# Interface substitutions in a nanobody designed against a Hahella DUF4124 protein

The surface covered by the binder was helical, and it interspersed leucines and other nonpolar side chains with acidic, basic and amide groups. It belonged to a DUF4124 domain-containing protein from Hahella sp. CCB-MM4, whose sequence as used here may represent a single domain. All structures were modelled, and all effects on binding were predicted from those models rather than measured.

Target sequence: MLLLAVVTARADIYKCVDGDRTLYSDEPCGEQSQKIELLPPPDTTGQNKLSTDEMKTLSETLSQDRKIDSLNREIRDQRFLLEQLSANYESDRLQLEKALEEHLRGANSKIWYHHTYSQEAYRDRKRRLEEDIRQLYFEYWAERRLIQERLESLERTLSESK

The binder was a nanobody (VHH) of 121 residues, numbered sequentially rather than by an antibody scheme.

Starting sequence: QVQLQESGGGLVQPGGSLRLSCAASGRISSIDYMSWFRQAPGKEREFVAVAPGLGGKTFYADSVQGRFTVSRDDAKNTVYLQMNSLKPEDTAVYYCAIGRRFSLLREPPYWGQGTQVTVSA

Backbone model:
Amino acid sequence: MLLLAVVTARADIYKCVDGDRTLYSDEPCGEQSQKIELLPPPDTTGQNKLSTDEMKTLSETLSQDRKIDSLNREIRDQRFLLEQLSANYESDRLQLEKALEEHLRGANSKIWYHHTYSQEAYRDRKRRLEEDIRQLYFEYWAERRLIQERLESLERTLSESK
Amino acid sequence: QVQLQESGGGLVQPGGSLRLSCAASGRISSIDYMSWFRQAPGKEREFVAVAPGLGGKTFYADSVQGRFTVSRDDAKNTVYLQMNSLKPEDTAVYYCAIGRRFSLLREPPYWGQGTQVTVSA
Repeated sequence: MLLLAVVTARADIYKCVDGDRTLYSDEPCGEQSQKIELLPPPDTTGQNKLSTDEMKTLSETLSQDRKIDSLNREIRDQRFLLEQLSANYESDRLQLEKALEEHLRGANSKIWYHHTYSQEAYRDRKRRLEEDIRQLYFEYWAERRLIQERLESLERTLSESK
Repeated sequence: QVQLQESGGGLVQPGGSLRLSCAASGRISSIDYMSWFRQAPGKEREFVAVAPGLGGKTFYADSVQGRFTVSRDDAKNTVYLQMNSLKPEDTAVYYCAIGRRFSLLREPPYWGQGTQVTVSA
């Protein structure tokens, strides 16, 4: 809860831009902070009213700032998803490639000669691992493309909102 | 293309147990995840449990944690849901689903037809 209800005193509110975020604070938050006056509570006497034009302008500014903040948050979330996707793919790929390497190495060991191994069982496990590696590759690149397309769309929309 | 068929549903008294099975018509990759959902009459479909593939963790909805156990047998292309200590609120159609390793935020592309579970005296 950033602000408490204020009964009579006007608190200065500052618009602060921190990278891809917009923050509102009761303190200046940097050299580029932008002061915003809050509307007073509704007044039954009518003496503390902004003009219709002033109220419209304030409303449009706040709405635009919320839109830009929403876009920046979505962009950050998509970039984070892309980073997590890449890390997960790398980990999974290495795990499957190691399993395949170990399977191939086991085919040249005494274990094959001392156990009743079927050539079909060996080929089937090798094929399954190769299929899993291939499936992982295609699923990763398909998901990566979707995230990148979403990022491009968001970044275009943000540029058009400047 | 994978087809899924659930079985093992039925009528059971409160406190009883059921084991659901979900057989897939094709190979289930070790990287796919298999999950259970349920839909009570007049309610939205809700997540129950996931049996993830490689590197993933098993998760349960809070409402079933400690009572339900999910497992998979990739050699048989089958996932199971062991349901113990059943309650009337567990009454629902239970669905099996298979999703892609990297598409966890999207609806699974393959769903079964569902099996009815009814918990009533």

Each trial altered the current lead, the best design up to that point, and was compared with it. The starting design, which served as the first lead, could not be placed reliably on the target.

## L105I

The first trial introduced L105I into the binder's CDR3, where the leucine had no assignable contacts. The variant was predicted to be a poorer binder than the current lead and was discarded. Isoleucine keeps the hydrophobic volume while moving the branch nearer the backbone, but the complex remained ill-defined and offered no structural explanation.

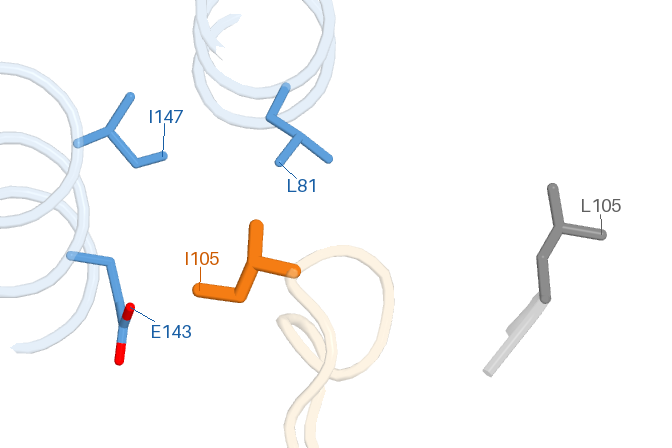
L105I near target L81, E143 and I147, with the old side chain in gray, the new one in orange and target residues in blue. The close-ups each come from a single predicted structure, whose polar contacts are dashed; a bond that most other predictions lack is treated as absent in the text.

## S29E, R101S and F102W

This trial combined S29E in CDR1 with R101S and F102W in CDR3, all at positions without established partners. The variant was expected to bind more weakly, and the starting design was retained. Its placement was still uncertain, so the effects of the added acid, the lost arginine and the larger ring could not be separated.

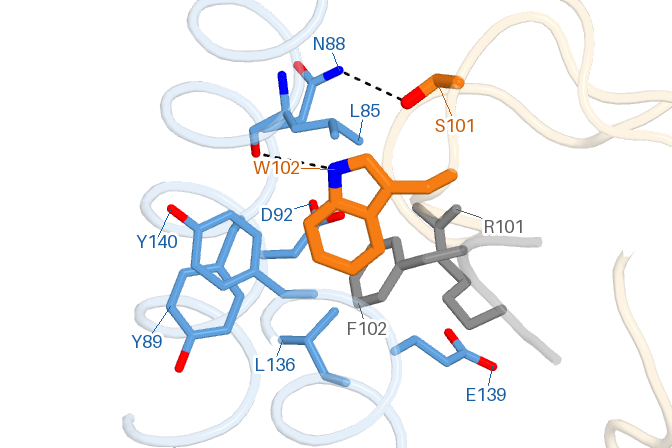
F102W and R101S near target L85, N88, Y89, D92 and L136.

## D32G, R101L and R106A

D32G in CDR1 accompanied R101L and R106A in CDR3, again with no known contacts for the original residues. Predicted affinity fell, and the substitutions were dropped. No dependable pose emerged. Removing two arginines may have been costly against a surface rich in carboxylates, although the glycine could also have loosened CDR1.

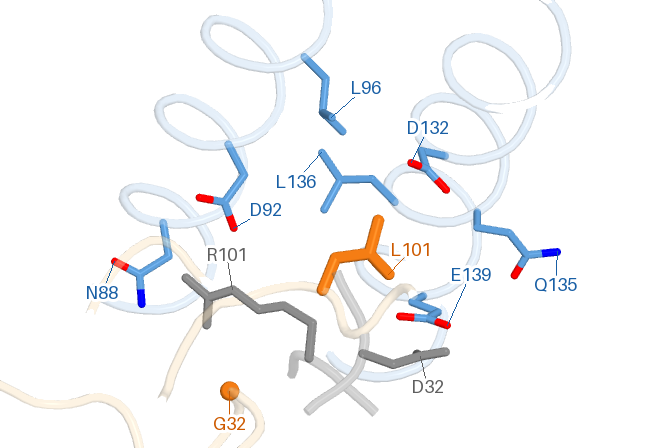
R101L and D32G near target N88, D92, L96, D132 and E139.

## S29P, R100G and P109R

S29P in CDR1 was paired with R100G and P109R in CDR3, none of whose original residues could be assigned a partner. This was likely a poorer binder, and the lead was unchanged. The binding mode stayed unresolved. Proline restricts a backbone and glycine frees it, so altered loop shapes were a possible cause.

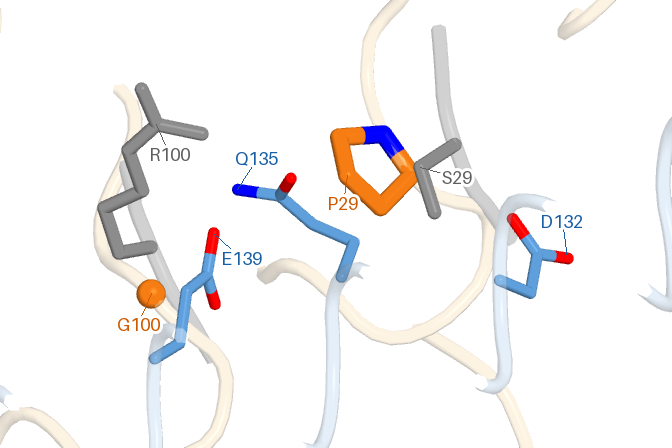
S29P and R100G near target D132, Q135 and E139.

## S29N

S29N replaced the CDR1 serine, whose contacts were undefined, with a somewhat longer amide. The variant was predicted to bind more strongly and became the current lead.

A credible pose now appeared. Binder N29 lay against target D132 and hydrogen-bonded to its backbone and to target Q135. The added reach of asparagine plausibly helped seat CDR1 on this helix.

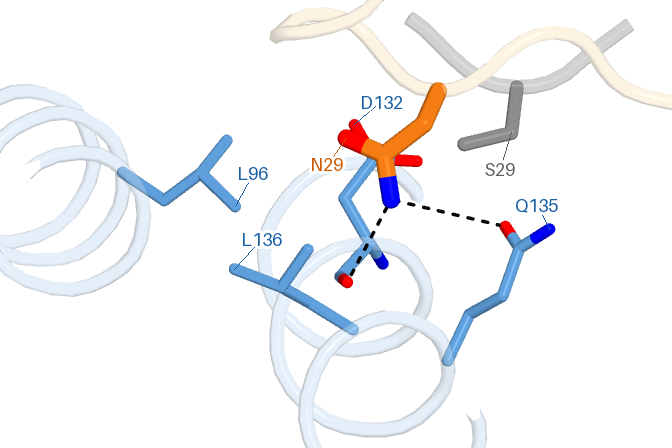
S29N near target L96, D132, Q135 and L136.

## I28L, N29S and L54F

I28L and N29S in CDR1 were combined with L54F in CDR2. Binder I28 had grazed target R128 and D132, N29 had bonded to D132 and Q135, and L54 had lightly brushed target Q95, L96, A99 and L129. Predicted affinity dropped sharply, so the S29N design remained the lead.

The defined pose disappeared. Restoring serine undid the substitution that had first produced it, making N29S a likely contributor, though the other substitutions were not tested alone.

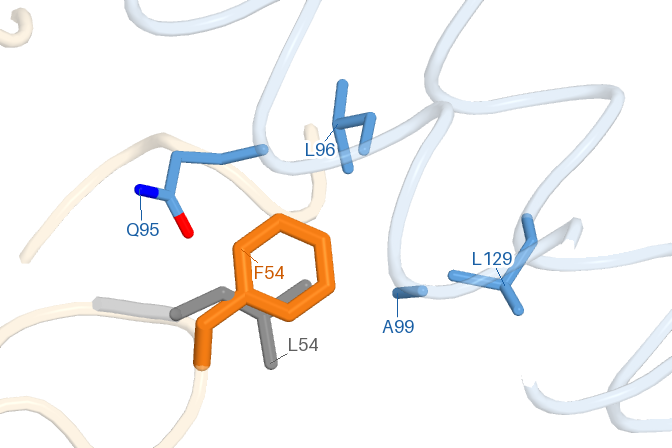
L54F near target Q95, L96, A99 and L129.

## I31D

I31D altered a CDR1 isoleucine that had rested against target D92, Q95 and L96. The result was likely a far poorer binder and was rejected.

The model no longer settled on a position for the nanobody. Aspartate probably both removed nonpolar cover from target L96 and placed a negative charge beside target D92.

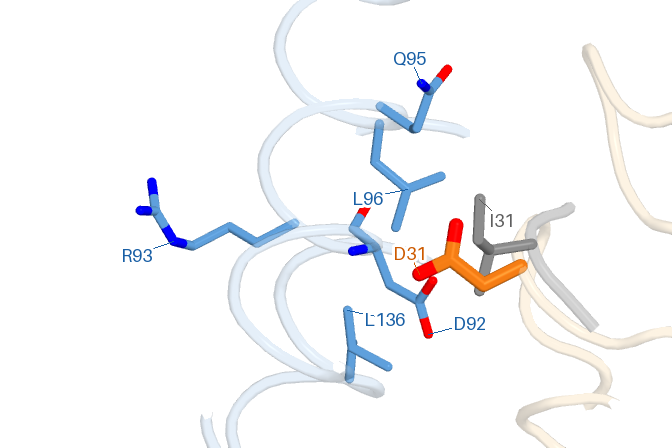
I31D near target D92, R93, Q95, L96 and L136.

## N29W

N29W exchanged the asparagine that bonded to target D132 and Q135 for tryptophan. This variant was expected to bind much more weakly and was not kept.

No reliable pose survived. The rigid indole may have been too large for the space against the helix, and it could not readily reproduce the amide's hydrogen bonds.

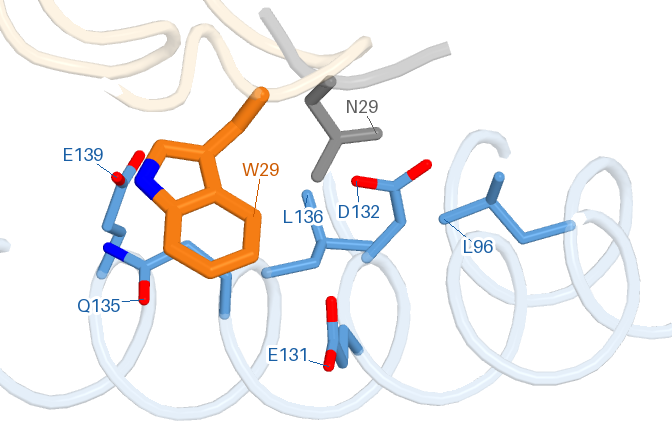
N29W near target D132, Q135, L136 and E139.

## F102V

F102V shortened a CDR3 side chain that had leaned on target N88. Predicted affinity rose, and the variant, carrying S29N and F102V, became the current lead.

Binder V102 lay against target E139 and E143 instead. These acids are not obvious partners for valine, so the benefit may have come from a compact side chain letting CDR3 settle more comfortably.

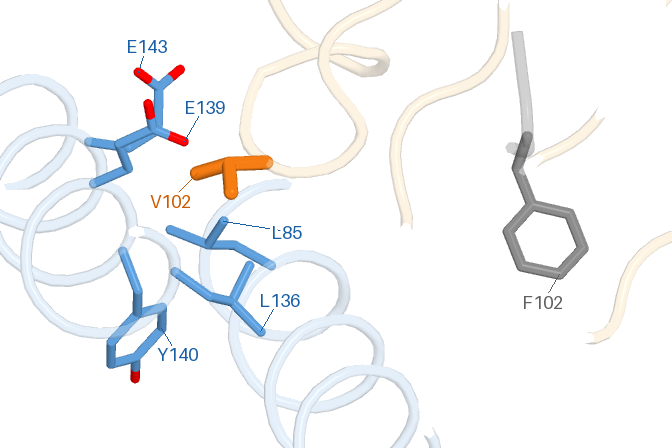
F102V near target L85, L136, E139, Y140 and E143.

## S30I

S30I changed a CDR1 serine that had hydrogen-bonded to target D132 through both its backbone and its hydroxyl. The variant was likely a much poorer binder, and serine was retained.

The pose became indeterminate. With N29 as its neighbour, position 30 may have depended on the hydroxyl bond or lacked room for a branched side chain. That inference applied only to this version of the loop.

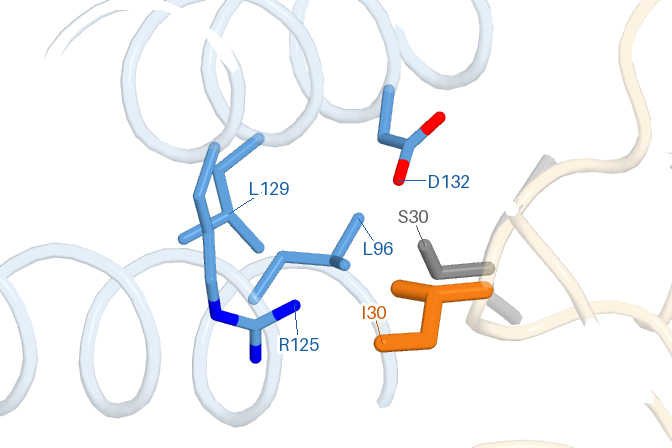
S30I near target L96, R125, L129 and D132.

## S30T

S30T altered the same partner of target D132, keeping the hydroxyl and adding a methyl group. Binding was predicted to be weaker, and the lead stood.

Binder T30 preserved the bonds to D132, while the backbones of binder I28 and framework D74 gained hydrogen bonds to target R128. These contacts did not explain the decline, although branching at position 30 may have been awkward in this loop.

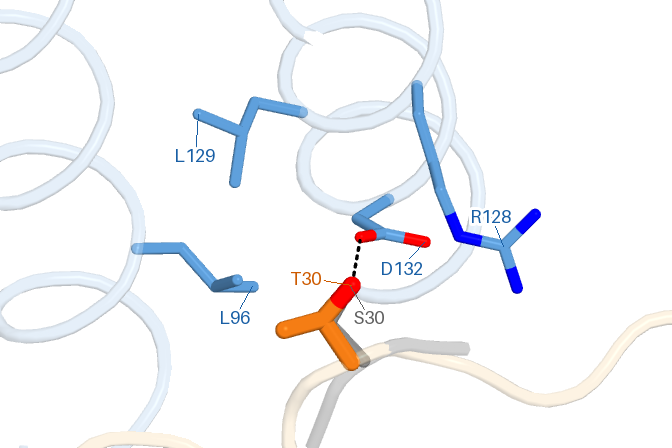
S30T near target L96, R128, L129 and D132.

## R27K, I28V and N29L

R27K, I28V and N29L changed consecutive CDR1 residues. Binder R27 had formed salt bridges with target E131 and D132 and hydrogen bonds to target Q135 and the R128 backbone. Binder I28 had only grazed D132, while N29 had bonded to D132 and Q135. Predicted affinity increased, and all three substitutions entered the current lead.

Binder K27 made only glancing contact with Q135, but L29 nestled against target D132, Q135 and L136. Target R128 hydrogen-bonded to the backbones of binder V28 and D74 and to framework N77. Binder I31 gained packing against target L96, whereas binder R106 lost a salt bridge to target E143. Better nonpolar fit and the bonds around R128 may have outweighed the lost polar contacts, but no single substitution could be credited.

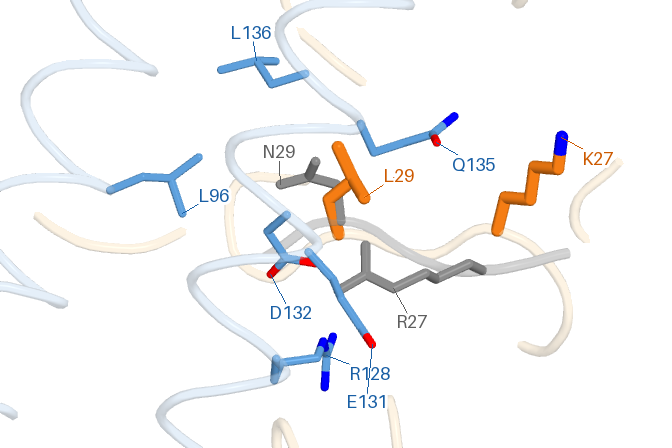
N29L and R27K near target R128, E131, D132, Q135 and L136.

## K27R, L29F and V102P

K27R and L29F in CDR1 were combined with V102P in CDR3. Binder K27 had skimmed target Q135, and L29 had covered target D132, Q135 and L136. In this lead, binder V102 sat among target L85, N88, Y89 and L136. The variant was likely a far poorer binder and was discarded.

The nanobody shifted on the target. Binder R27 formed a salt bridge with target E139, F29 extended its packing to that residue, and L54 settled against target A99. However, P102 held no persistent contact, binder R100 traded target E139 for D92, and the backbone of binder R101 lost its bond to target N88. Proline may have distorted CDR3, or the larger CDR1 residues may have displaced it; the new contacts apparently did not compensate.

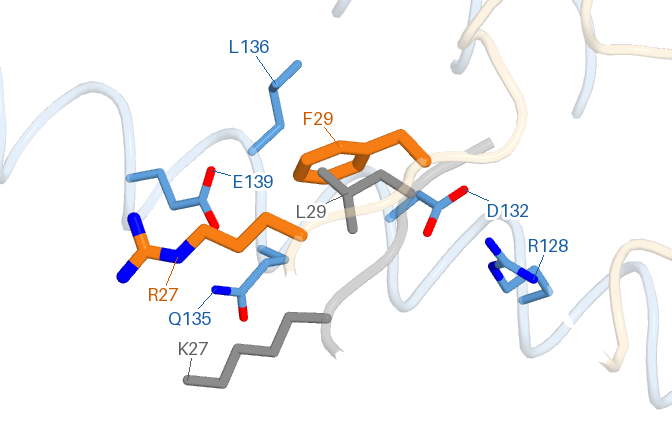
L29F and K27R near target D132, Q135, L136 and E139.

## I31Y, R100L and R101L

I31Y in CDR1 accompanied R100L and R101L in CDR3. Binder I31 had contacted target D92 and L96, and R100 had formed a salt bridge with target E139. Binder R101 had paired with D92 and hydrogen-bonded to target N88. The variant was expected to bind much more weakly, and the lead was retained.

The complex lost its defined arrangement. Leucine cannot replace arginine's charge pairing, and tyrosine may have crowded target L96, but these possible costs were not isolated.

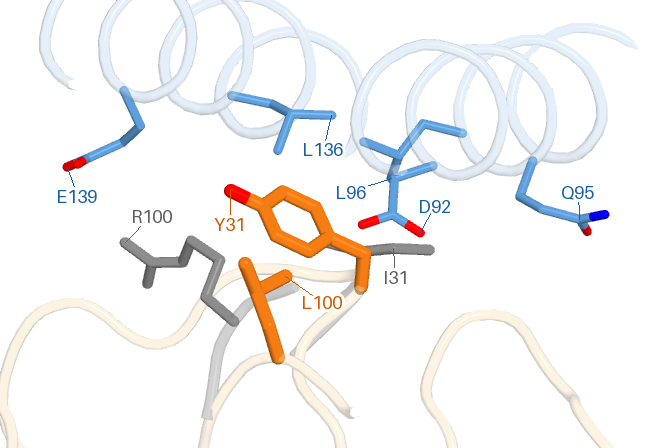
I31Y and R100L near target D92, Q95, L96, L136 and E139.

## S30I and E107N

S30I in CDR1 was combined with E107N in CDR3. Binder S30 had bonded to target D132 through its backbone and hydroxyl, while E107 had no lasting partner. Predicted affinity improved, and the variant became the current lead.

Binder I30 kept the backbone bond to D132, N107 hydrogen-bonded to target E143, and binder L54 packed against target Q95, L96 and A99. Replacing glutamate with a neutral amide plausibly relieved repulsion near E143. S30I had been strongly unfavourable earlier, so either the remodelled CDR1 now accommodated it or E107N offset its cost.

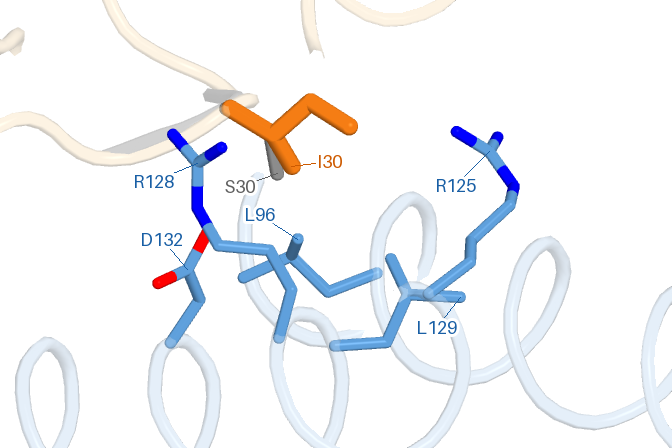
S30I near target L96, R125, R128, L129 and D132.

## The resulting design and the target's preferences

The design from that last trial was the best overall. It differed from the start by R27K, I28V, S29L, S30I, F102V and E107N and was predicted to bind far better, although its modelled interface was only moderately certain.

Final sequence: QVQLQESGGGLVQPGGSLRLSCAASGKVLIIDYMSWFRQAPGKEREFVAVAPGLGGKTFYADSVQGRFTVSRDDAKNTVYLQMNSLKPEDTAVYYCAIGRRVSLLRNPPYWGQGTQVTVSA

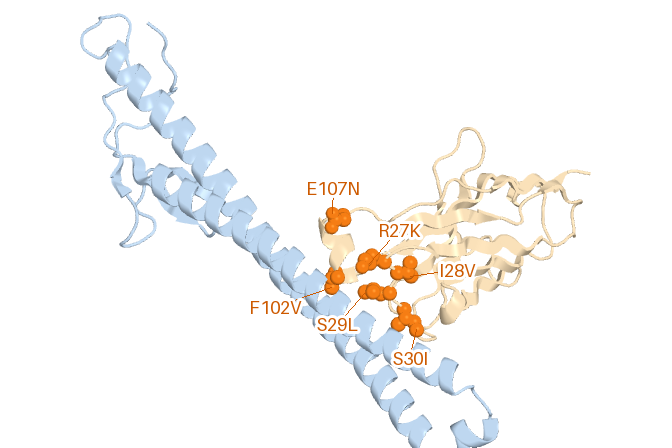
The final complex, with the target in pale blue, the binder in pale orange and side chains that differ from the start as orange spheres.

The predictions favoured aliphatic side chains over the target's nonpolar patches. Binder L29 covered target L136, binder I31 and L54 shared target L96, and a compact V102 sat among target L85, Y89 and L136. Binder L105 lay against target Q84 and L85. Asparagine also served at position 29, suggesting that moderate size mattered there.

At the charged residues, the models favoured complementary partners. Binder R100, R101 and R106 paired with target E139, D92 and E143, respectively, and neutral N107 also bonded to E143. Target D132 engaged the backbone at binder position 30, while target R128 engaged binder N77 and the backbones of V28 and D74.

The predictions argued against tryptophan at binder position 29 and aspartate at position 31. They also disfavoured, though only in combined substitutions, proline at position 102, further aromatic residues in CDR1 or CDR2, and removal of the CDR3 arginines. The preferred side chain at position 30 appeared to depend on the rest of the design, and additional contacts alone did not ensure stronger predicted binding.